# Shaping a minibinder for a DUF452 family protein

The target is a DUF452 family protein from the bacterial family Pasteurellaceae, and the sequence here may be a single domain of it. The site is mostly helical, with a few loop residues alongside, and it mixes small side chains such as alanine and threonine with larger nonpolar and polar ones.

Target sequence: MKYIWHRRQQPDLLVYFAGWGTPPSVIAHLGLPDGYDVLICYDYRDVALAFDFAPYRNIRVVAWSLGVWVAERVLGGHSLLSATAINGTANPCNAQYGIPPAIFTATLAGLTPHSRQKFERRMCGKGLSDYQQRQDQRRFDELHAELTALFHAICNDTRTDLLAWTHAVIGTQDKIFPAQNQHAYWANRCAVRTLEGEHYLLPAFSRWDELWT

The binder is a helical miniprotein of 65 residues, which at the outset has no reliably predicted position on the target.

Starting design: SEDRPLTEDEKRELFADLLEEYLAKVGVSQERKLKILEASEKIISIINLTAADFRAMFKKIMGLN

Co-folded model of the target and the binder:
């Protein structure tokens, strides 16, 4: 995967895993607590992360959407101070616990520049204008290759419970990961926070530390 | 406009509509997810298909009557 490392030589690290095909800048408004560097992970055409975590004292993870599944694969076995899933589960192609498989498969099979816009409307709702004004929009060919790689990786890796999640944030209006499926997945795993919002939930927060407190 | 050959993008979008309708009825097994994606690329690669031809071929591939 690609990453952006905001290096301020702080003792602790916040690792963010982006949703599929999303611009890294969707989190740019989030205030960072003192003592943290930030690692922004995106572009899952390759799920592997070549990053040395050893210099950091404490690690916190925040993952959005399909980034939740990626984070569980990449950081399974790491000692984390917190791990927060936003509008996503670690079983992302599942009728009860994730994106309904009919929708996931059809989205990939029918993915065009035109249907990308339809998907963005479904995930953003009222937040669509804010989302589309981001200057770091991903190229369509990268976005298509990324979802193809994710679909293959998800279908070929059935391992469960690789990461101890501490928090789940569920938007009630999520049309991508239905809120009922997210509740079913997270109910006995970690602390659950439900709020009114769409799949694109990042604008609902102003600071990173809201996501683990 | 169903009497003309579909573009690649039109085939992809029509496949997605037909697939969503089909899978809503029958569900999706883990084994079938990758096979469905492979079948989509094969049917989308076929040139000179009208919308009617594409729908008929979709039914054949999915085992629909």

Every structure and binding effect described here is computed, and none is measured. Each mutant is made from the best design so far, called the template, and is compared with it.

## The face of helix 2

Gln30Asn, in the binder's second helix, is predicted to strengthen binding. With glutamine the binder has no clear placement, whereas with asparagine it settles, resting this side chain against the target's Cys155. Asparagine keeps the amide but is one carbon shorter, so a compact residue may fit more easily here. This mutant becomes the template.

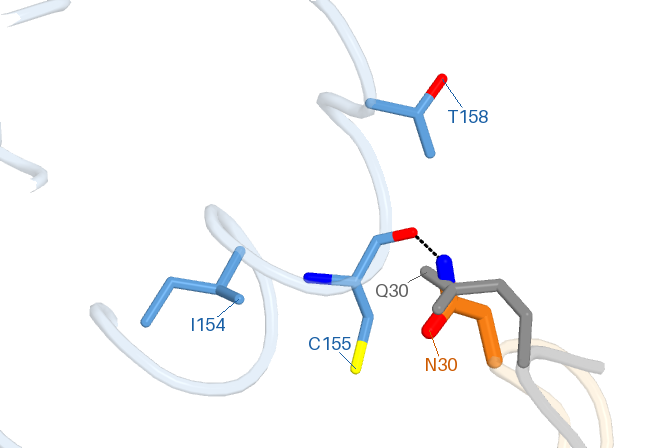
Gln30Asn beside target residues Ile154, Cys155 and Thr158, with the old side chain in gray, the new one in orange and the target's residues in blue. Only one of the repeated predictions is pictured each time, with dashes for its possible hydrogen bonds; the description keeps to bonds found in a majority of the models.

Further along the same helix, Leu37Phe comes out behind in the prediction. The leucine lies against a nonpolar patch formed by the target's Leu108, Ala109 and Phe151, and the mutant cannot be placed with confidence. Phenylalanine is also hydrophobic, so the likely problem is its larger, rigid ring.

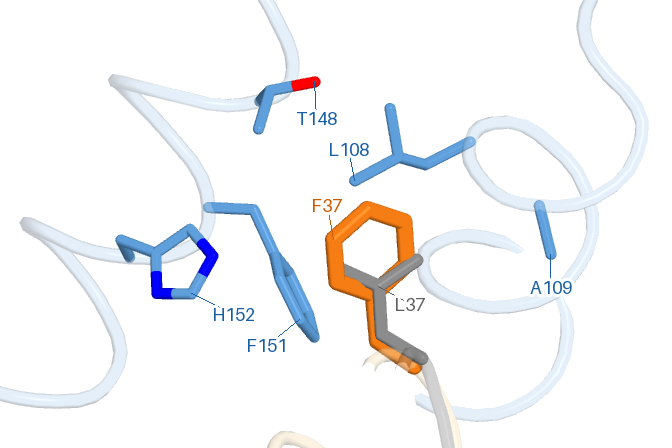
Leu37Phe with target residues Leu108, Ala109, Phe151 and His152.

## Polar and nonpolar contacts on helices 1 and 2

With Glu13Asp, in the binder's first helix, predicted affinity decreases. The glutamate hydrogen-bonds to the target's Thr112 and His114, lies against them and Ser115, and forms a salt bridge with Lys118. Aspartate leaves the binding mode uncertain. It carries the same charge, but its shorter side chain may not reach those partners.

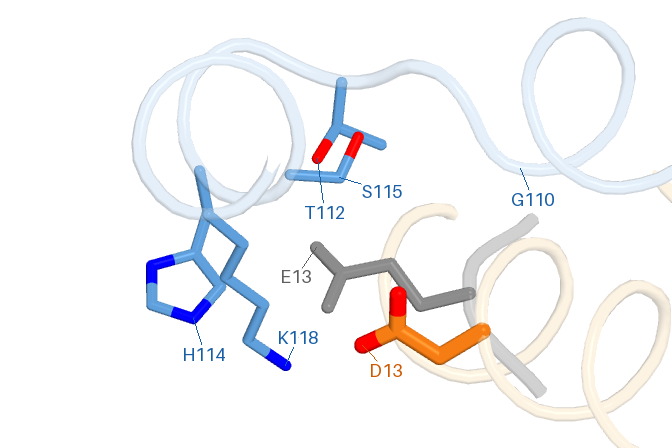
Glu13Asp near the target's Thr112, His114, Ser115 and Lys118.

At the same position, Glu13Tyr is predicted to weaken binding greatly. No dependable arrangement replaces the glutamate's polar network. Tyrosine can form hydrogen bonds, but it is bulky and uncharged. Together with the aspartate result, this suggests that the position needs both an acidic group and the length to deliver it.

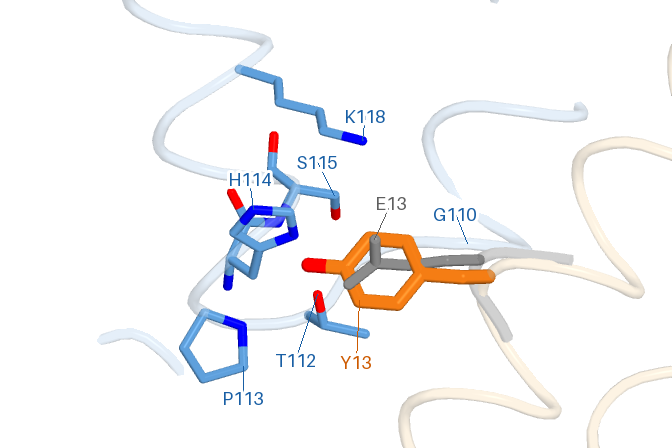
Glu13Tyr laid onto the template's pose, with the target's Thr112, His114, Ser115 and Lys118.

Asn30Phe, back on helix 2, comes out far behind in the prediction. Asparagine sits against the target's Cys155, but with phenylalanine there is no convincing model of the complex. The ring may be too large for a spot where even glutamine does less well, and it also gives up the polar amide.

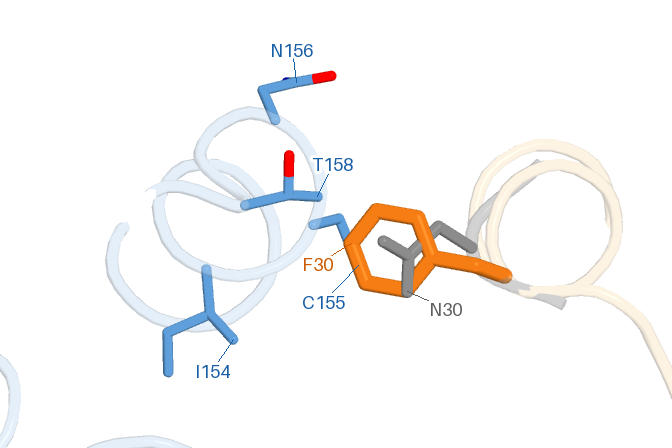
Asn30Phe with the target's Ile154, Cys155, Asn156 and Thr158.

Leu19Ala, in helix 1, lowers predicted affinity. Leucine touches the target's Thr105 and Ala106, and once it is trimmed to a methyl group the binder has no settled position. Those target side chains are small, so the binder probably has to supply the bulk that closes the gap.

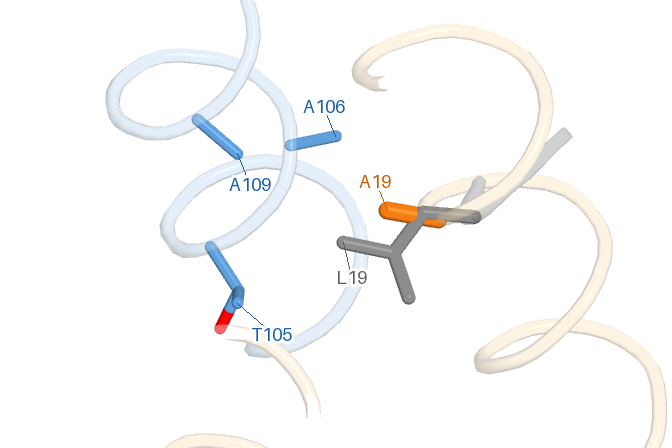
Leu19Ala overlaid on the template's pose, beside the target's Thr105, Ala106 and Ala109.

## Helix 3

Phe54Leu, in the binder's third helix, brings a large increase in predicted affinity. Neither the old residue nor the new one keeps up any contact with the target, yet the interface changes elsewhere. Binder Glu20 now meets the target's Ala106, and binder Leu23 and Leu37 both reach the target's Thr105. In exchange, binder Glu13, Phe15 and Leu19 lose touch with target Ser115, Ala109 and Ala106, respectively.

No direct contact explains the gain. One possibility is that the smaller side chain lets the binder's helices fit together differently, adjusting the face they present to the target. This mutant becomes the template, which now carries both Gln30Asn and Phe54Leu.

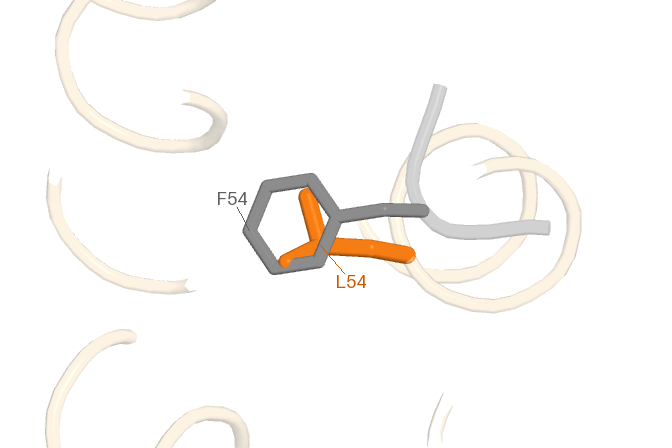
Phe54Leu in the binder, with no target residue close enough to be drawn.

## Around the target's Cys155 and Ala102

Predicted affinity falls sharply with Asn30Tyr. In the new template, the asparagine both rests on the target's Cys155 and hydrogen-bonds to its backbone, while the tyrosine mutant has no trustworthy placement. Adding a hydroxyl to the ring does not make an aromatic residue acceptable here. All the residues tried at this position point toward a preference for a short polar side chain.

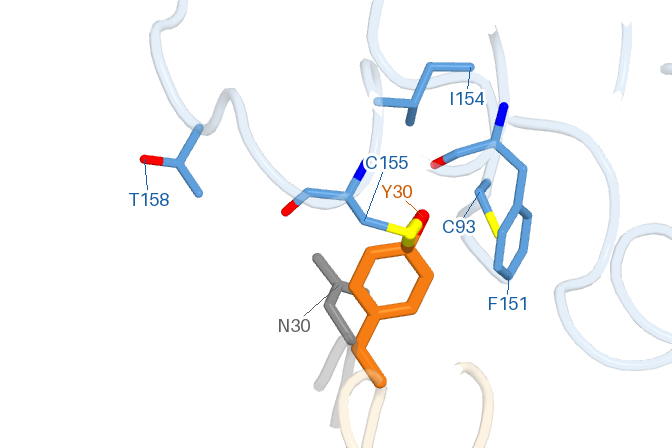
Asn30Tyr with target residues Cys93, Phe151, Ile154, Cys155 and Thr158.

Ala24Glu, on helix 1, leaves predicted binding about the same. Alanine only grazes the target's Ala102, and glutamate does no more. The position seems to lie at the rim of the interface, where a longer, charged side chain can point into water. The template keeps its alanine.

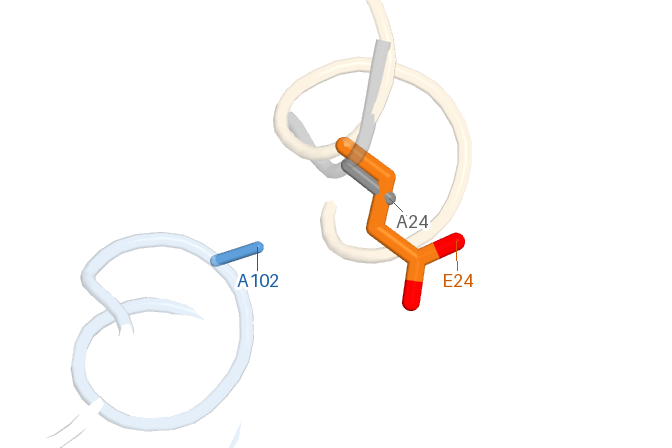
Ala24Glu next to the target's Ala102.

On helix 2, Leu34Ile comes out roughly level in the prediction. Leucine touches the target's Phe151, His152 and Cys155, whereas isoleucine retains only Cys155. The two residues have the same size and nonpolar character but branch differently, and the lost contacts apparently cost little. The edit is not carried forward.

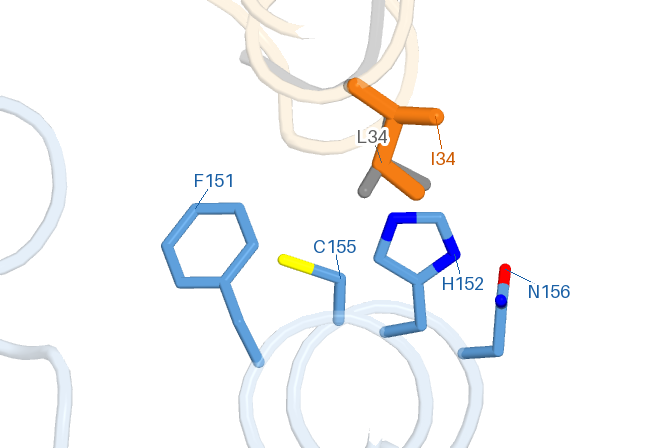
Leu34Ile with the target's Phe151, His152, Cys155 and Asn156.

## Helix 1 along the target's Ala102, Thr105 and Ala106

Glu20Lys is predicted to weaken binding severely. The binder's glutamate lies across the target's Ala102 and Ala106, and with lysine the docking becomes uncertain. The edit reverses the charge, but the glutamate has no salt bridge to the target, so its contacts do not explain a loss of this size.

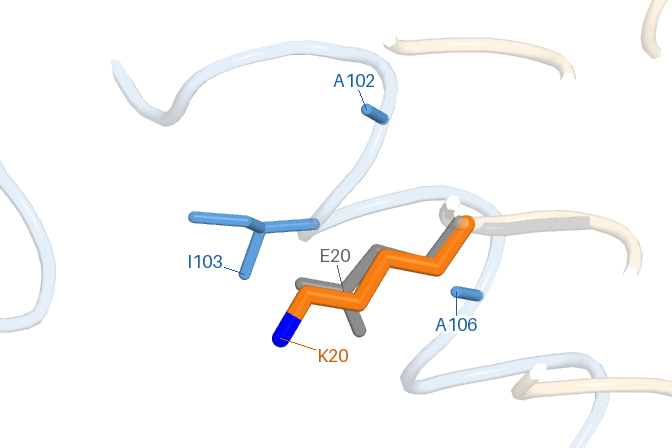
Glu20Lys laid onto the template's pose, near the target's Ala102, Ile103 and Ala106.

One helical turn further on, Leu23Phe falls far behind the template in the prediction. Leucine fits against the target's Ala102 and Thr105, while the mutant finds no reliable seat. As at binder position 37, a stiff aromatic ring may be unable to occupy the space that suits leucine, and could hold the two surfaces apart.

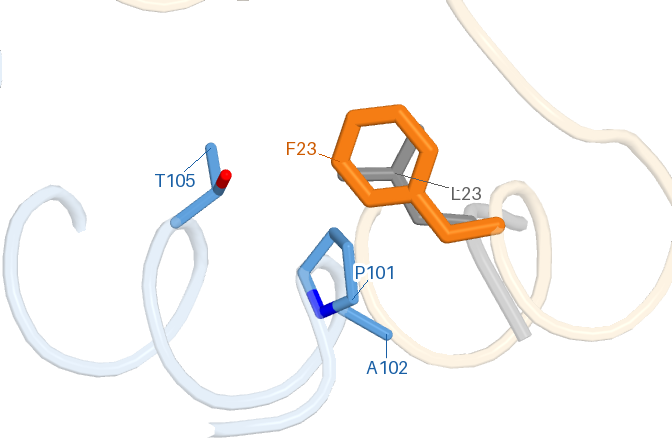
Leu23Phe with target residues Pro101, Ala102 and Thr105.

With Glu20Trp, predicted affinity decreases steeply. The glutamate's contacts with the target's Ala102 and Ala106 give way to a poorly defined complex. Alanines let a partner helix approach closely, which may leave little room for tryptophan. Like lysine, it also removes the negative charge, so size need not be the cause.

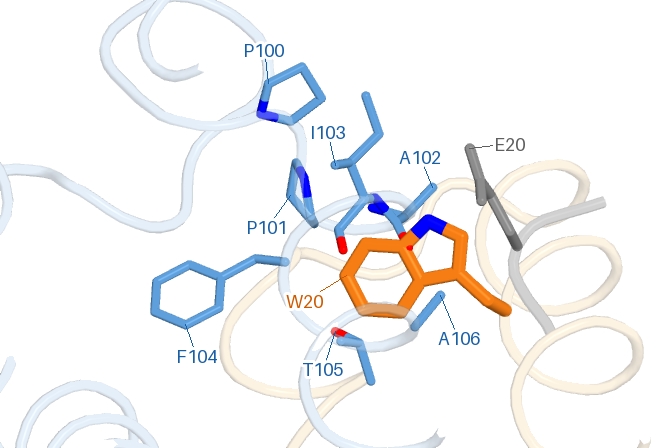
Glu20Trp superimposed on the template's pose, along the target's stretch from Pro100 to Ala106.

Leu19Ser produces a large drop in predicted affinity. In this template the leucine leans on the target's Thr105, and with serine the binder's position is unresolved. Alanine and serine both remove most of the side chain, which supports the idea that nonpolar bulk matters here. Serine is also less inclined to form a helix.

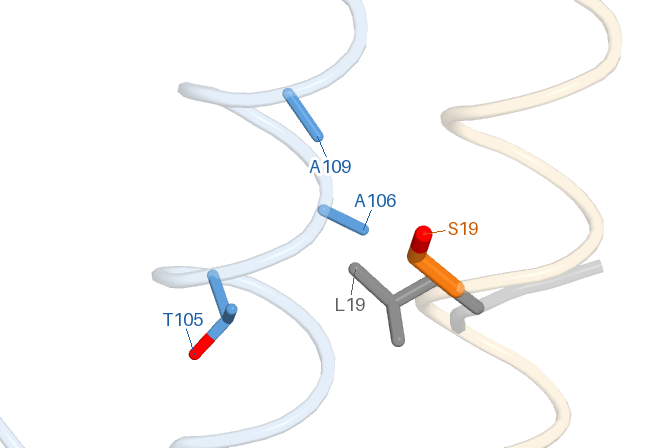
Leu19Ser laid onto the template's pose, with the target's Thr105, Ala106 and Ala109.

Leu23Gln comes out behind in the prediction. Glutamine keeps the leucine's contact with the target's Ala102 but misses Thr105. Elsewhere, binder Glu13 presses against target Thr112, His114 and Ser115, while binder Asn30 loses both its hydrogen bond and its packing with target Cys155, and binder Leu34 parts from target His152. A polar residue here thus seems to loosen helix 2 as well. Taken with the phenylalanine result, this suggests that leucine's shape and its hydrophobicity both count.

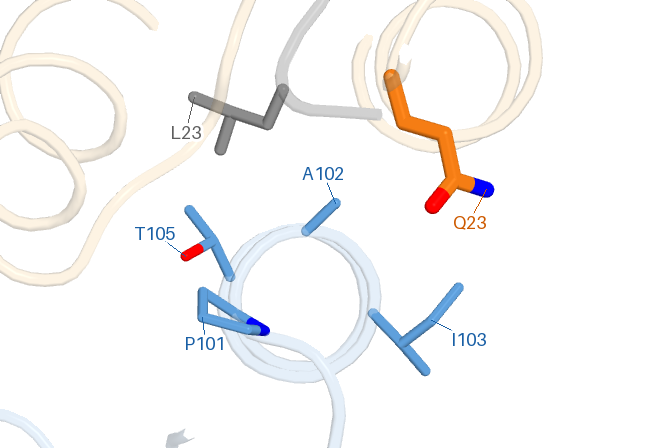
Leu23Gln beside the target's Pro101, Ala102, Ile103 and Thr105.

Glu20Leu is predicted to bind much more weakly than the template. Leucine keeps the contacts with the target's Ala102 and Ala106 and adds Ile103. Binder Leu19 also regains target Ala106, although binder Leu37 loses target Thr105. These changes do not readily account for the result, and they show that extra hydrophobic contact is no guarantee of improvement. Every replacement tried for Glu20 removes its carboxylate, so the negative charge may matter in a way the contacts do not reveal.

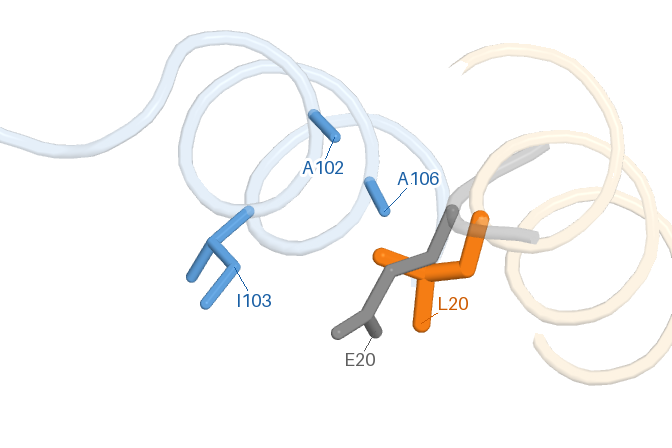
Glu20Leu with target residues Ala102, Ile103 and Ala106.

## The binder's basic side chains

Arg12Val, early in helix 1, greatly reduces predicted affinity. Arginine lies along the target's Gly110 and Thr112, whereas valine meets Ala106 in a shifted pose. In that arrangement binder Glu13 gains a salt bridge to target Lys118, and binder Leu19 and Val28 reach target Ala102 and Pro101, respectively. Meanwhile binder Asp9, Glu20 and Leu23 come away from their respective target partners Thr112, Ala106 and Thr105. The long arginine may help keep the helix in register, a role that a short, branched valine is unlikely to fill.

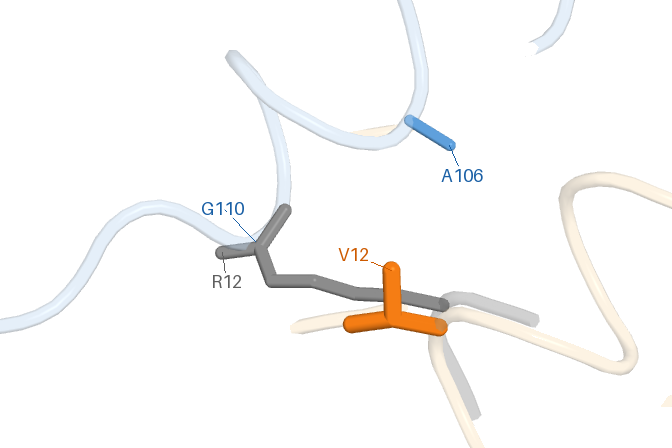
Arg12Val with the old binder laid onto the new pose, near the target's Ala106 and Gly110.

On helix 2, Lys33Tyr comes out far behind in the prediction. Lysine rests on the target's Phe151, and tyrosine keeps that contact while adding Pro101 and Thr105. However, binder Asn30 loses its hydrogen bond to the backbone of target Cys155. The ring may wedge into the interface and disturb this nearby bond, though the contacts alone cannot establish the cause.

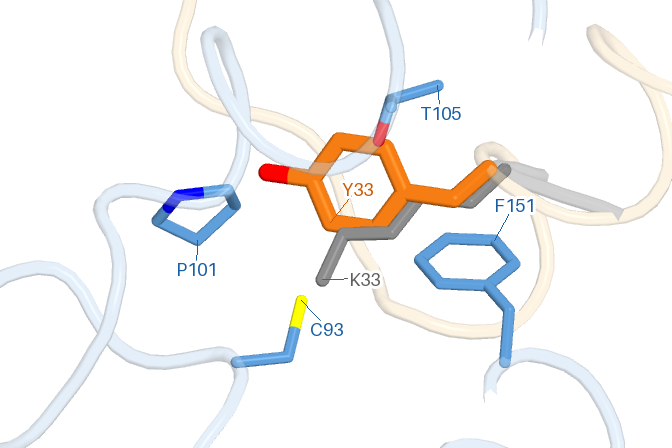
Lys33Tyr among the target's Cys93, Pro101, Thr105 and Phe151.

## The whole interface

The best design overall carries Gln30Asn and Phe54Leu. It comes out far ahead of the starting design in the prediction, and its interface is modelled with confidence.

Final design: SEDRPLTEDEKRELFADLLEEYLAKVGVSNERKLKILEASEKIISIINLTAADLRAMFKKIMGLN

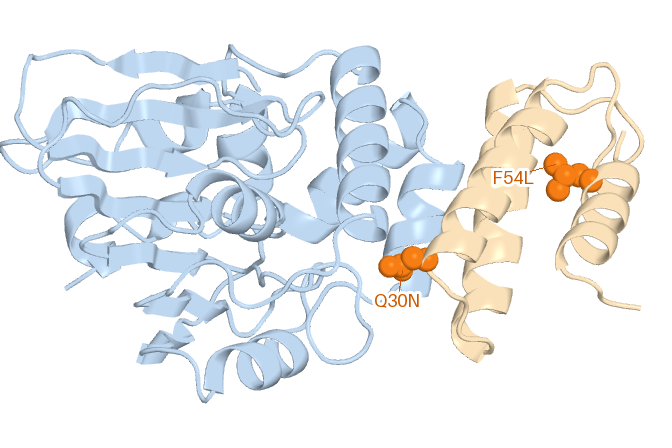
The whole final complex, with the target in pale blue, the binder in pale orange and the side chains that differ from the start as orange spheres.

The predictions favor a binder that lays two helices on this site, with leucines at the center. Binder Leu19, Leu23 and Leu37 converge on the target's Thr105, and Leu37 also covers target Leu108, Ala109 and Phe151. Medium-sized aliphatic side chains suit these positions, while binder position 34 accepts either leucine or isoleucine.

Around that center, the predictions favor particular polar residues on the binder: glutamate at 13 to hydrogen-bond with target Thr112 and His114, a compact asparagine at 30 for the backbone of target Cys155, and the original Arg12, Glu20 and Lys33. Position 24 tolerates alanine or glutamate. Away from the contact surface, leucine is strongly preferred to phenylalanine at 54.

The edits to avoid, going by the predictions, are aromatic rings at binder positions 13, 20, 23, 30, 33 and 37, shorter side chains at 12, 13 and 19, glutamine at 23, and loss of the glutamate at 20.